# Substitutions in a minibinder against an S-protein homolog

The target is an S-protein homolog from Brassica cretica.

Target sequence: MNRFSCFLFAIVLCVGLGNSKLFERNLIQFRNSLGPENVLTVFFRLNEHDQGYHHLNQGQVYDLLFWDSFFSNKAYCALWQGNGRQKYHAYFLAYKTGGRHFDKKNFWDCREDGIYFTHGKEIPKLENRWIPF

Starting binder: NEYELFFDNPSDQFHNMTKREVSKSLAAGEKITESERELALAILRLINNIIIDRVEKDDPEIAKKLRKKKEKKYSKMKSYLDEVAKNQ

Modelled complex:
């Protein structure tokens, strides 16, 4: 079997065996659940692509929709907040294809006492802490 | 709320992977057969149909726009494979 036939056969197998997660759209959401007038700034990088800086007012969300496909996806985020003298930041892996803790809908709820993660209908868990700077 | 769509969907990825693998095979001195070209187009059509069906369940208007976009991409891939056959 030549190279191109091997490639086509591999794709047929992937489509036949793995289509429940292939061809689905995934969500990563960041929510500002901080106090009044405390703006959350989100910097997001999916694989090698920066998505810029996004500023969320209290109660606002930033939704990231993307396809899982034939390649792994990794998403890192950097977060900043603080409406007084003390400022805070955090940096962490927000999504990874095939990671045990991630699913189709991945919610990062940013609260005063920390950054909570939920997927699906599970109870939110404190996953990351704010770092003063 | 803000929404962003990232990356080409699976059919766009398959199209790009196909171009890369064709280039590798040609560089290795192999020819791309008519049966292989027909199978590649059939796979692209299958991927496109699955994607459109999933989107149609959620939003039929987006699915209609996606169908038009995918027909153009199918034609582009066919033209590419026809050119490969002509030049190999």
């Amino acid at each position: 079997m030549n190279r191109f036939s091997c490639f086509l056969f591999a794709i047929v197998l992937c489509v036949g065996l793995g289509n429940s997660k292939l061809f689905e759209r995934n969500l990563i959401q960041f929510r500002n659940s901080l106090g009044p007038e405390n703006v959350l700034t989100v910097f997001f990088r999916l694989n090698e692509h920066d998505q810029g800086y996004h500023h969320l007012n209290q109660g606002q969300v930033y939704d990231l929709l993307f396809w899982d496909s034939f390649f792994s996806n990794k998403a890192y985020c950097a977060l900043w907040q603080g409406n007084g003298r003390q400022k805070y930041h955090a940096y962490f892996l927000a999504y990874k294809t095939g990671g045990r803790h991630f699913d189709k809908k991945n919610f990062w709820d940013c609260r005063e006492d920390g950054i909570y993660f939920t997927h699906g209908k599970e109870i939110p868990k404190l996953e990351n802490r704010w770092i003063p700077f | 709320n803000e929404y962003e769509l990232f990356f080409d969907n699976p059919s766009d990825q398959f199209h790009n992977m196909t171009k890369r693998e064709v280039s590798k095979s040609l560089a290795a001195g192999e020819k791309i057969t008519e049966s292989e070209r027909e199978l590649a187009l059939a796979i692209l059509r299958l991927i496109n149909n699955i994607i459109i069906d999933r989107v149609e369940k959620d939003d039929p208007e987006i699915a209609k726009k996606l169908r038009k976009k995918k027909e153009k991409k199918y034609s582009k891939m066919k033209s590419y494979l026809d050119e490969v056959a002509k030049n190999q």

Every structure and every effect on binding described here comes from a computational prediction, not a measurement.

## K24L

Binder K24, in helix 1, has no lasting contact with the target. Claim: the K24L variant and the starting design are predicted to bind about equally. True or false?

False; the variant is predicted to bind better and becomes the current lead. L24 rests against target R3. Leucine probably suits the arginine's hydrocarbon stem, whereas lysine brings a like charge nearby.

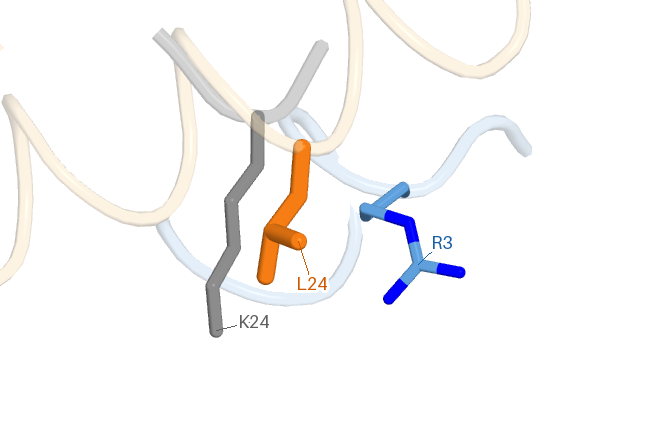
K24L beside target R3, with the old side chain gray, the new one orange and the target blue. Dashes in these pictures mark polar contacts in a single prediction; the description keeps to bonds found in a majority of the models.

## D58E

Binder D58, in helix 2, has no consistent partner in the current lead. Is D58E predicted to strengthen or weaken binding?

Neither; predicted binding stays about the same, and D58 remains. Glutamate carries the same charge farther out but also finds no regular partner.

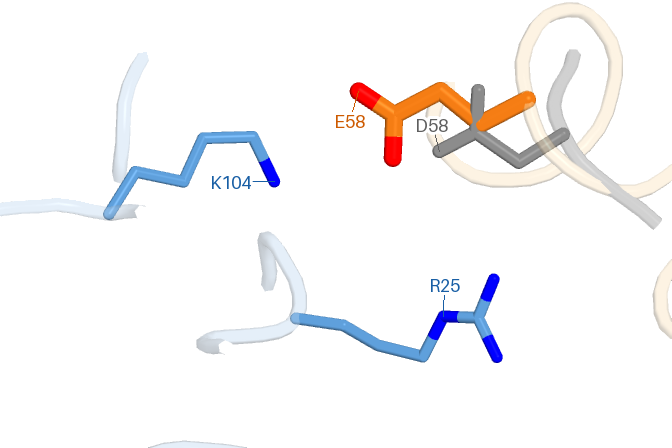
D58E with target R25 and K104.

## Q13L and I50Y

Binder Q13, in helix 1, grazes target S69 and F70, while I50, in helix 2, lies against target F23. True or false: Q13L with I50Y strengthens predicted binding.

False; modelled binding gets weaker, and both are dropped. L13 meets target F70, and Y50 meets target S20 and F23. Losing glutamine's polar amide or accommodating a bulky ring may be costly, but the effects cannot be separated.

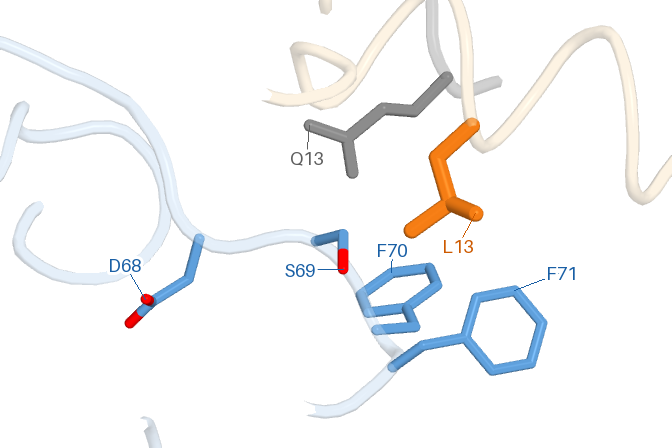
Q13L near target D68, S69, F70 and F71.

## F7K and I43A

Binder F7, in helix 1, touches target L46 and Q51; binder I43, in helix 2, touches target L8 and V12. Briefly: F7K plus I43A and binding?

No appreciable predicted effect, and neither is kept. Both positions lose their contacts, but binder L5 gains target L65, binder A40 gains target L8, and binder D58 forms a salt bridge with target R25. These gains may offset the losses.

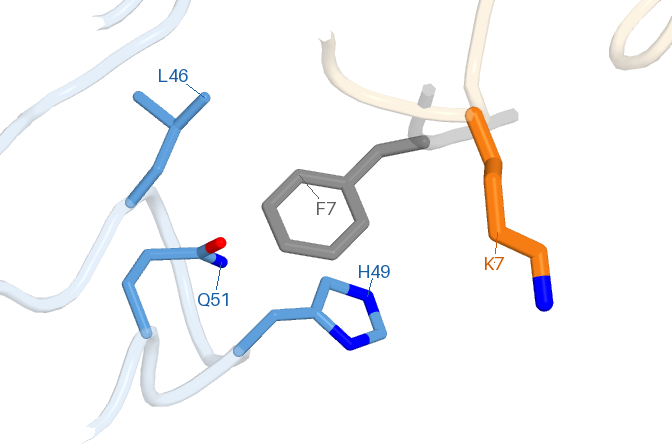
Binder F7K with target L46, H49 and Q51.

## Q13R

Binder Q13 only brushes the target loop at S69 and F70. Claim: the Q13R variant and the current lead are predicted to bind about equally. True or false?

False; the variant is expected to bind worse, so Q13 stays. R13 lies against target S69 and hydrogen-bonds to the backbone of target S72, while contacts rearrange at the binder's N-terminus. The added contacts do not explain the decline, though this loop may prefer a neutral polar neighbour.

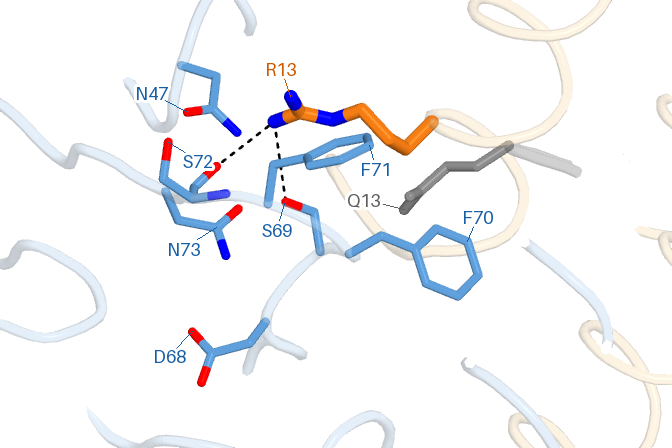
Q13R with target N47 and residues D68 through N73.

## L39W

Binder L39, in helix 2, sits against L8 of the target's helix. Is L39W predicted to strengthen or weaken binding?

It is predicted to weaken it, and L39 is retained. Despite its size, W39 hardly reaches target L8, and binder E30 and E36 lose contacts with target N2 and L8, respectively. The rigid indole probably fits this surface less well than leucine.

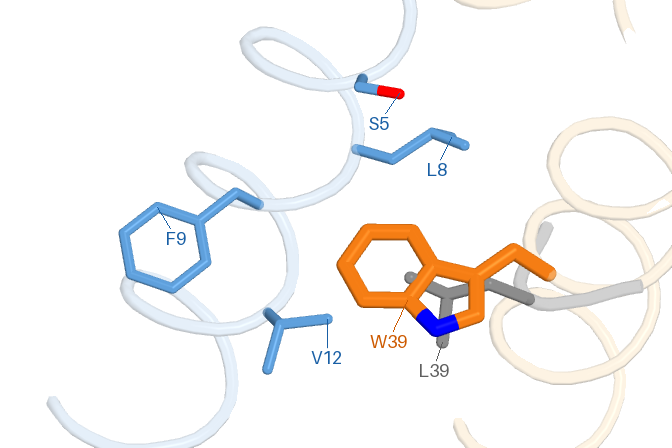
L39W facing target S5, L8, F9 and V12.

## P10N and A28E

In helix 1, binder P10 rests on target F23 and W67, while binder A28 has no regular partner. True or false: P10N with A28E strengthens predicted binding.

True, computed binding improves, and this variant becomes the current lead. N10 contacts target S69 and F70 and hydrogen-bonds to the F70 backbone, which proline's side chain cannot do. E28 forms a salt bridge with target R3.

The binder also shifts on the target: its E2 now pairs with target R25, and its E2 and Y3 reach target W67. New polar links along helix 1 plausibly favor this placement, but neither substitution can be credited alone.

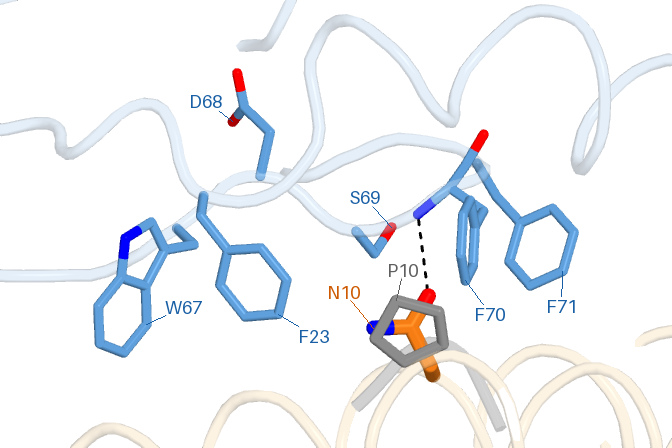
P10N with target F23, W67, S69 and F70.

## I50M

Binder I50 now skims target V15, N19, L22 and F70. Briefly: I50M and binding?

Essentially no effect is predicted, so I50 stays. Methionine settles against target V15 and N19, suggesting that this spot accepts a flexible hydrophobic chain without rewarding it.

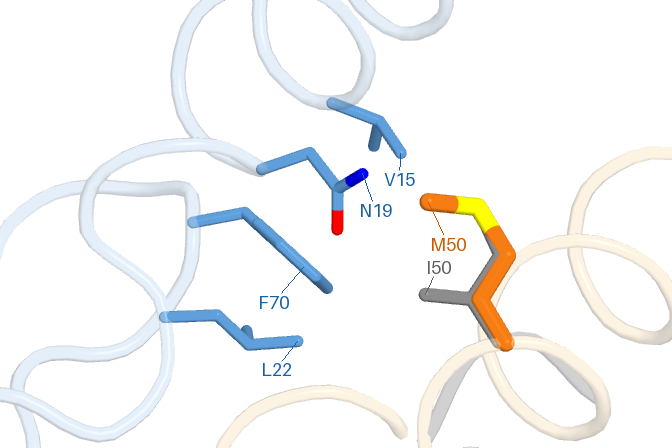
I50M among target V15, N19, L22 and F70.

## D8E

Binder D8, in helix 1, makes only glancing contact with target H49. Claim: the D8E variant and the current lead are predicted to bind about equally. True or false?

True, about equally in the prediction, and D8 is kept. E8 likewise just grazes target H49, so the extra length apparently offers little.

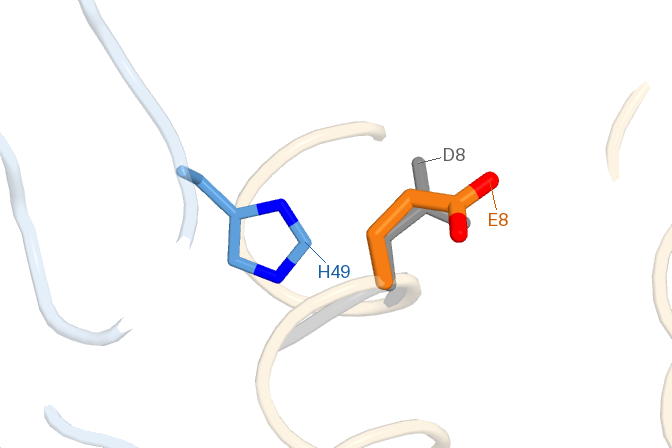
D8E beside target H49.

## I47W

Binder I47, in helix 2, touches both V15 in the target's helix and F70 in its loop. Is I47W predicted to strengthen or weaken binding?

It is predicted to weaken it, and the current lead stands. W47 keeps those partners and adds target I11 and F71. However, binder F14, M17 and I51 lose contact with target L8, I11 and F70, respectively. The large ring may gain its contacts by displacing its neighbours.

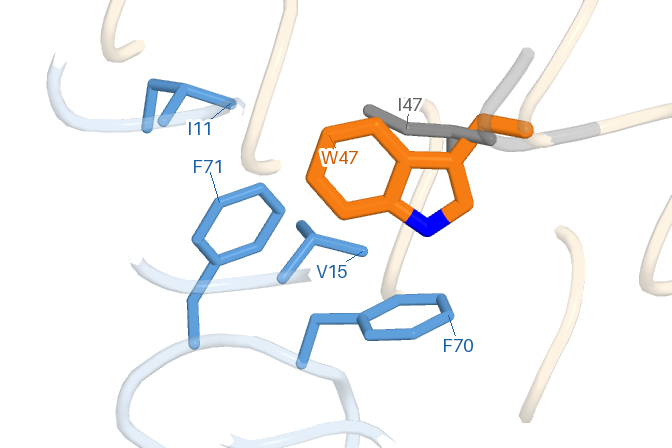
I47W among target I11, V15, F70 and F71.

## N9A

Binder N9, in helix 1, hydrogen-bonds to target N47 and N73 and leans on target H49. True or false: N9A strengthens predicted binding.

False; modelled binding gets weaker, so N9 stays. A9 only brushes target N47, S69 and N73. A methyl group cannot replace the amide's hydrogen bonds, which likely explains the loss.

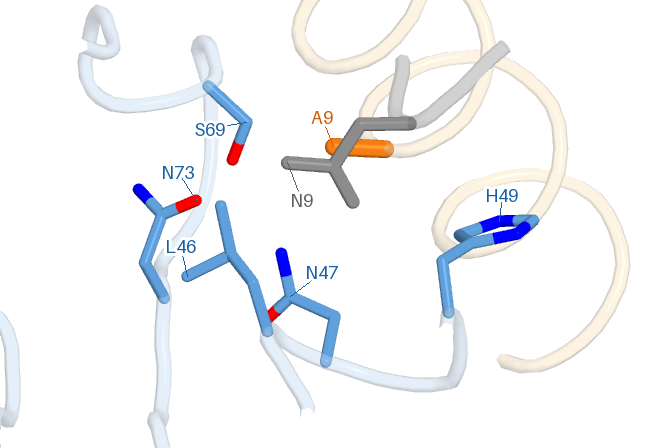
N9A with target N47, H49, S69 and N73.

## L5D and F6L

Early in helix 1, binder L5 contacts target L46 and H49, and binder F6 contacts target L22, F23, W67 and D68. Briefly: L5D plus F6L and binding?

The pair severely impairs predicted binding and is discarded. L6 keeps most of phenylalanine's partners, whereas D5 merely grazes target Q51. Binder N9 and N10 also lose their packing against target H49 and F70. Putting a charge where leucine covered target L46 is a plausible cause, though this variant does not isolate it.

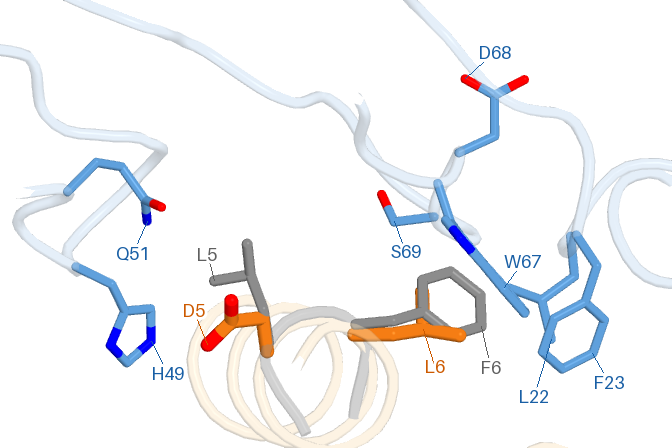
L5D and F6L with target L22, F23, H49, Q51 and W67.

## I47R

Binder I47 lies against the nonpolar target residues V15 and F70. Claim: the I47R variant and the current lead are predicted to bind about equally. True or false?

False; the variant is predicted to bind far worse, and I47 remains. R47 touches target V15, F70 and F71, while binder F14 and M17 again lose target L8 and I11. Like tryptophan, arginine may crowd its neighbours, with the probable added cost of a charge in hydrophobic surroundings.

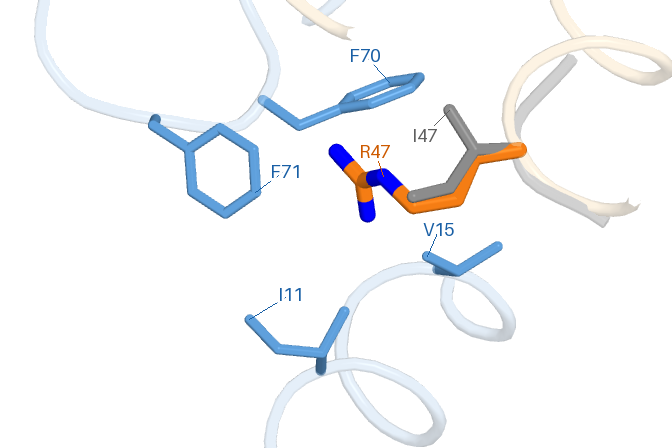
I47R among target I11, V15, F70 and F71.

## F6A

The ring of binder F6 meets target L22, F23, W67 and D68. Is F6A predicted to strengthen or weaken binding?

It is predicted to strengthen it, making this variant the current lead. A6 touches only target W67, but binder N10 gains a hydrogen bond to target S69, and binder R54 reaches target W67. A small side chain may let these residues settle closer.

This points toward L5D as the likelier source of the earlier pair's decline. The binder F14 and M17 contacts lost with I47W and I47R disappear here too, so their loss alone probably does not explain those results.

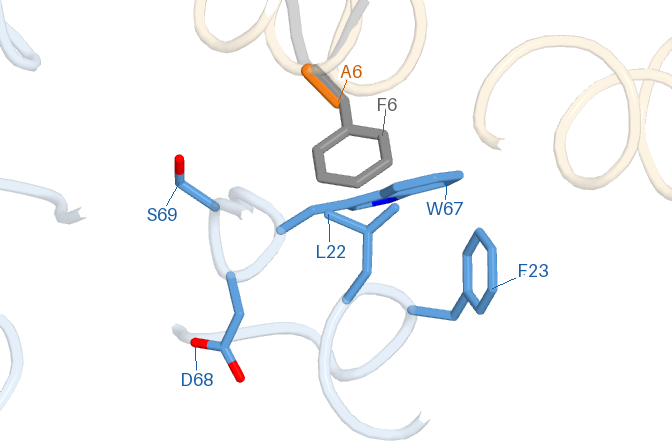
F6A with target L22, F23, W67, D68 and S69.

## E36N

Binder E36, in helix 2, hydrogen-bonds to target N2 and S5 and rests on target F4. Briefly: E36N and binding?

Predicted binding is about unchanged, and E36 stays. N36 keeps the contact with target F4 and the bond to target S5, suggesting that the charge and the bond to target N2 are dispensable.

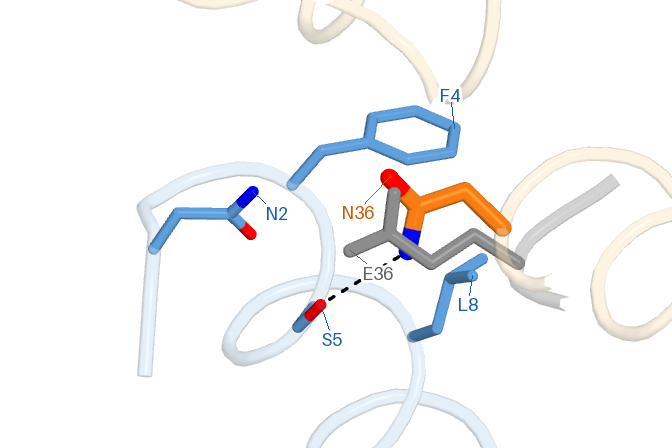
E36N with target N2, F4, S5 and L8.

## E2N

Binder E2, at the start of helix 1, forms a salt bridge with target R25. True or false: E2N strengthens predicted binding.

False; computed binding gets weaker, so E2 is kept. The asparagine instead lies against target L65 and hydrogen-bonds to its backbone. This neutral contact apparently fails to make up for the lost charge pair.

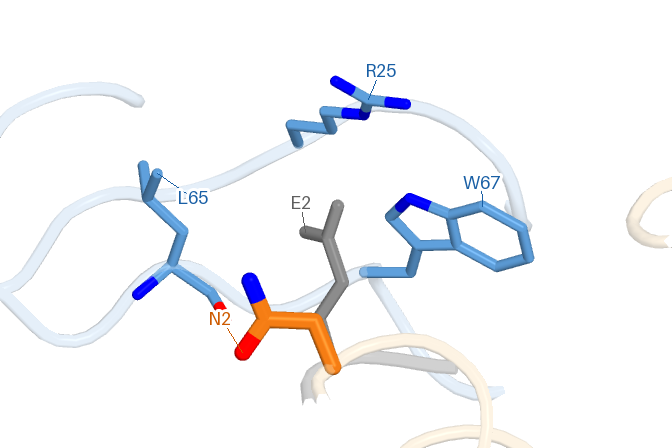
E2N with target R25, L65 and W67.

## What this target wants from a binder

The best design overall carries F6A, P10N, K24L and A28E. It is predicted to bind far better than the starting design, and its interface is modelled with confidence.

Final binder: NEYELAFDNNSDQFHNMTKREVSLSLAEGEKITESERELALAILRLINNIIIDRVEKDDPEIAKKLRKKKEKKYSKMKSYLDEVAKNQ

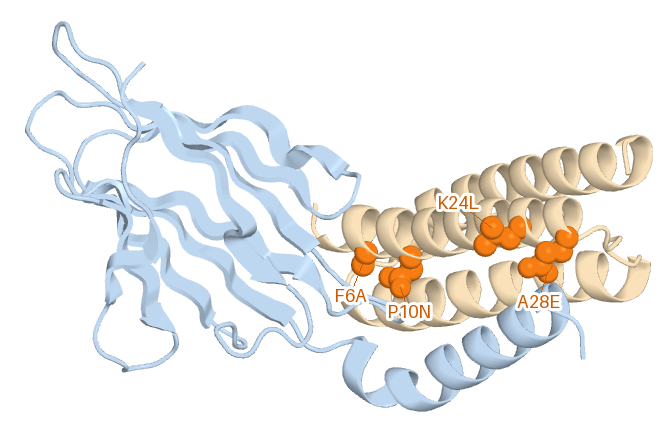
The final complex, with the target pale blue, the binder pale orange and the substituted side chains as orange spheres.

The predictions favor a hydrophobic face against the target's N-terminal helix and its loop residues F70 and F71. Binder F14, M17, L39, I43, I47 and I51 supply much of it. At positions 39 and 47, medium-sized aliphatic chains fare better than tryptophan, and arginine at 47 is especially unfavorable. Position 43 appears more forgiving, at least alongside F7K.

Around this face, the predictions favor matched polar groups: binder amides at 9, 10 and 13 for target N47 and the loop from S69 to N73, and glutamate at binder position 2 for target R25. Near target R3 they favor leucine at binder position 24 and perhaps glutamate at 28, which is tested only together with P10N.

Early in helix 1, they favor a small alanine at position 6 beside target W67 and probably a nonpolar chain at 5 against target L46. They argue against adding bulk merely to gain contacts, since a side chain that touches more of the target can still lower predicted binding.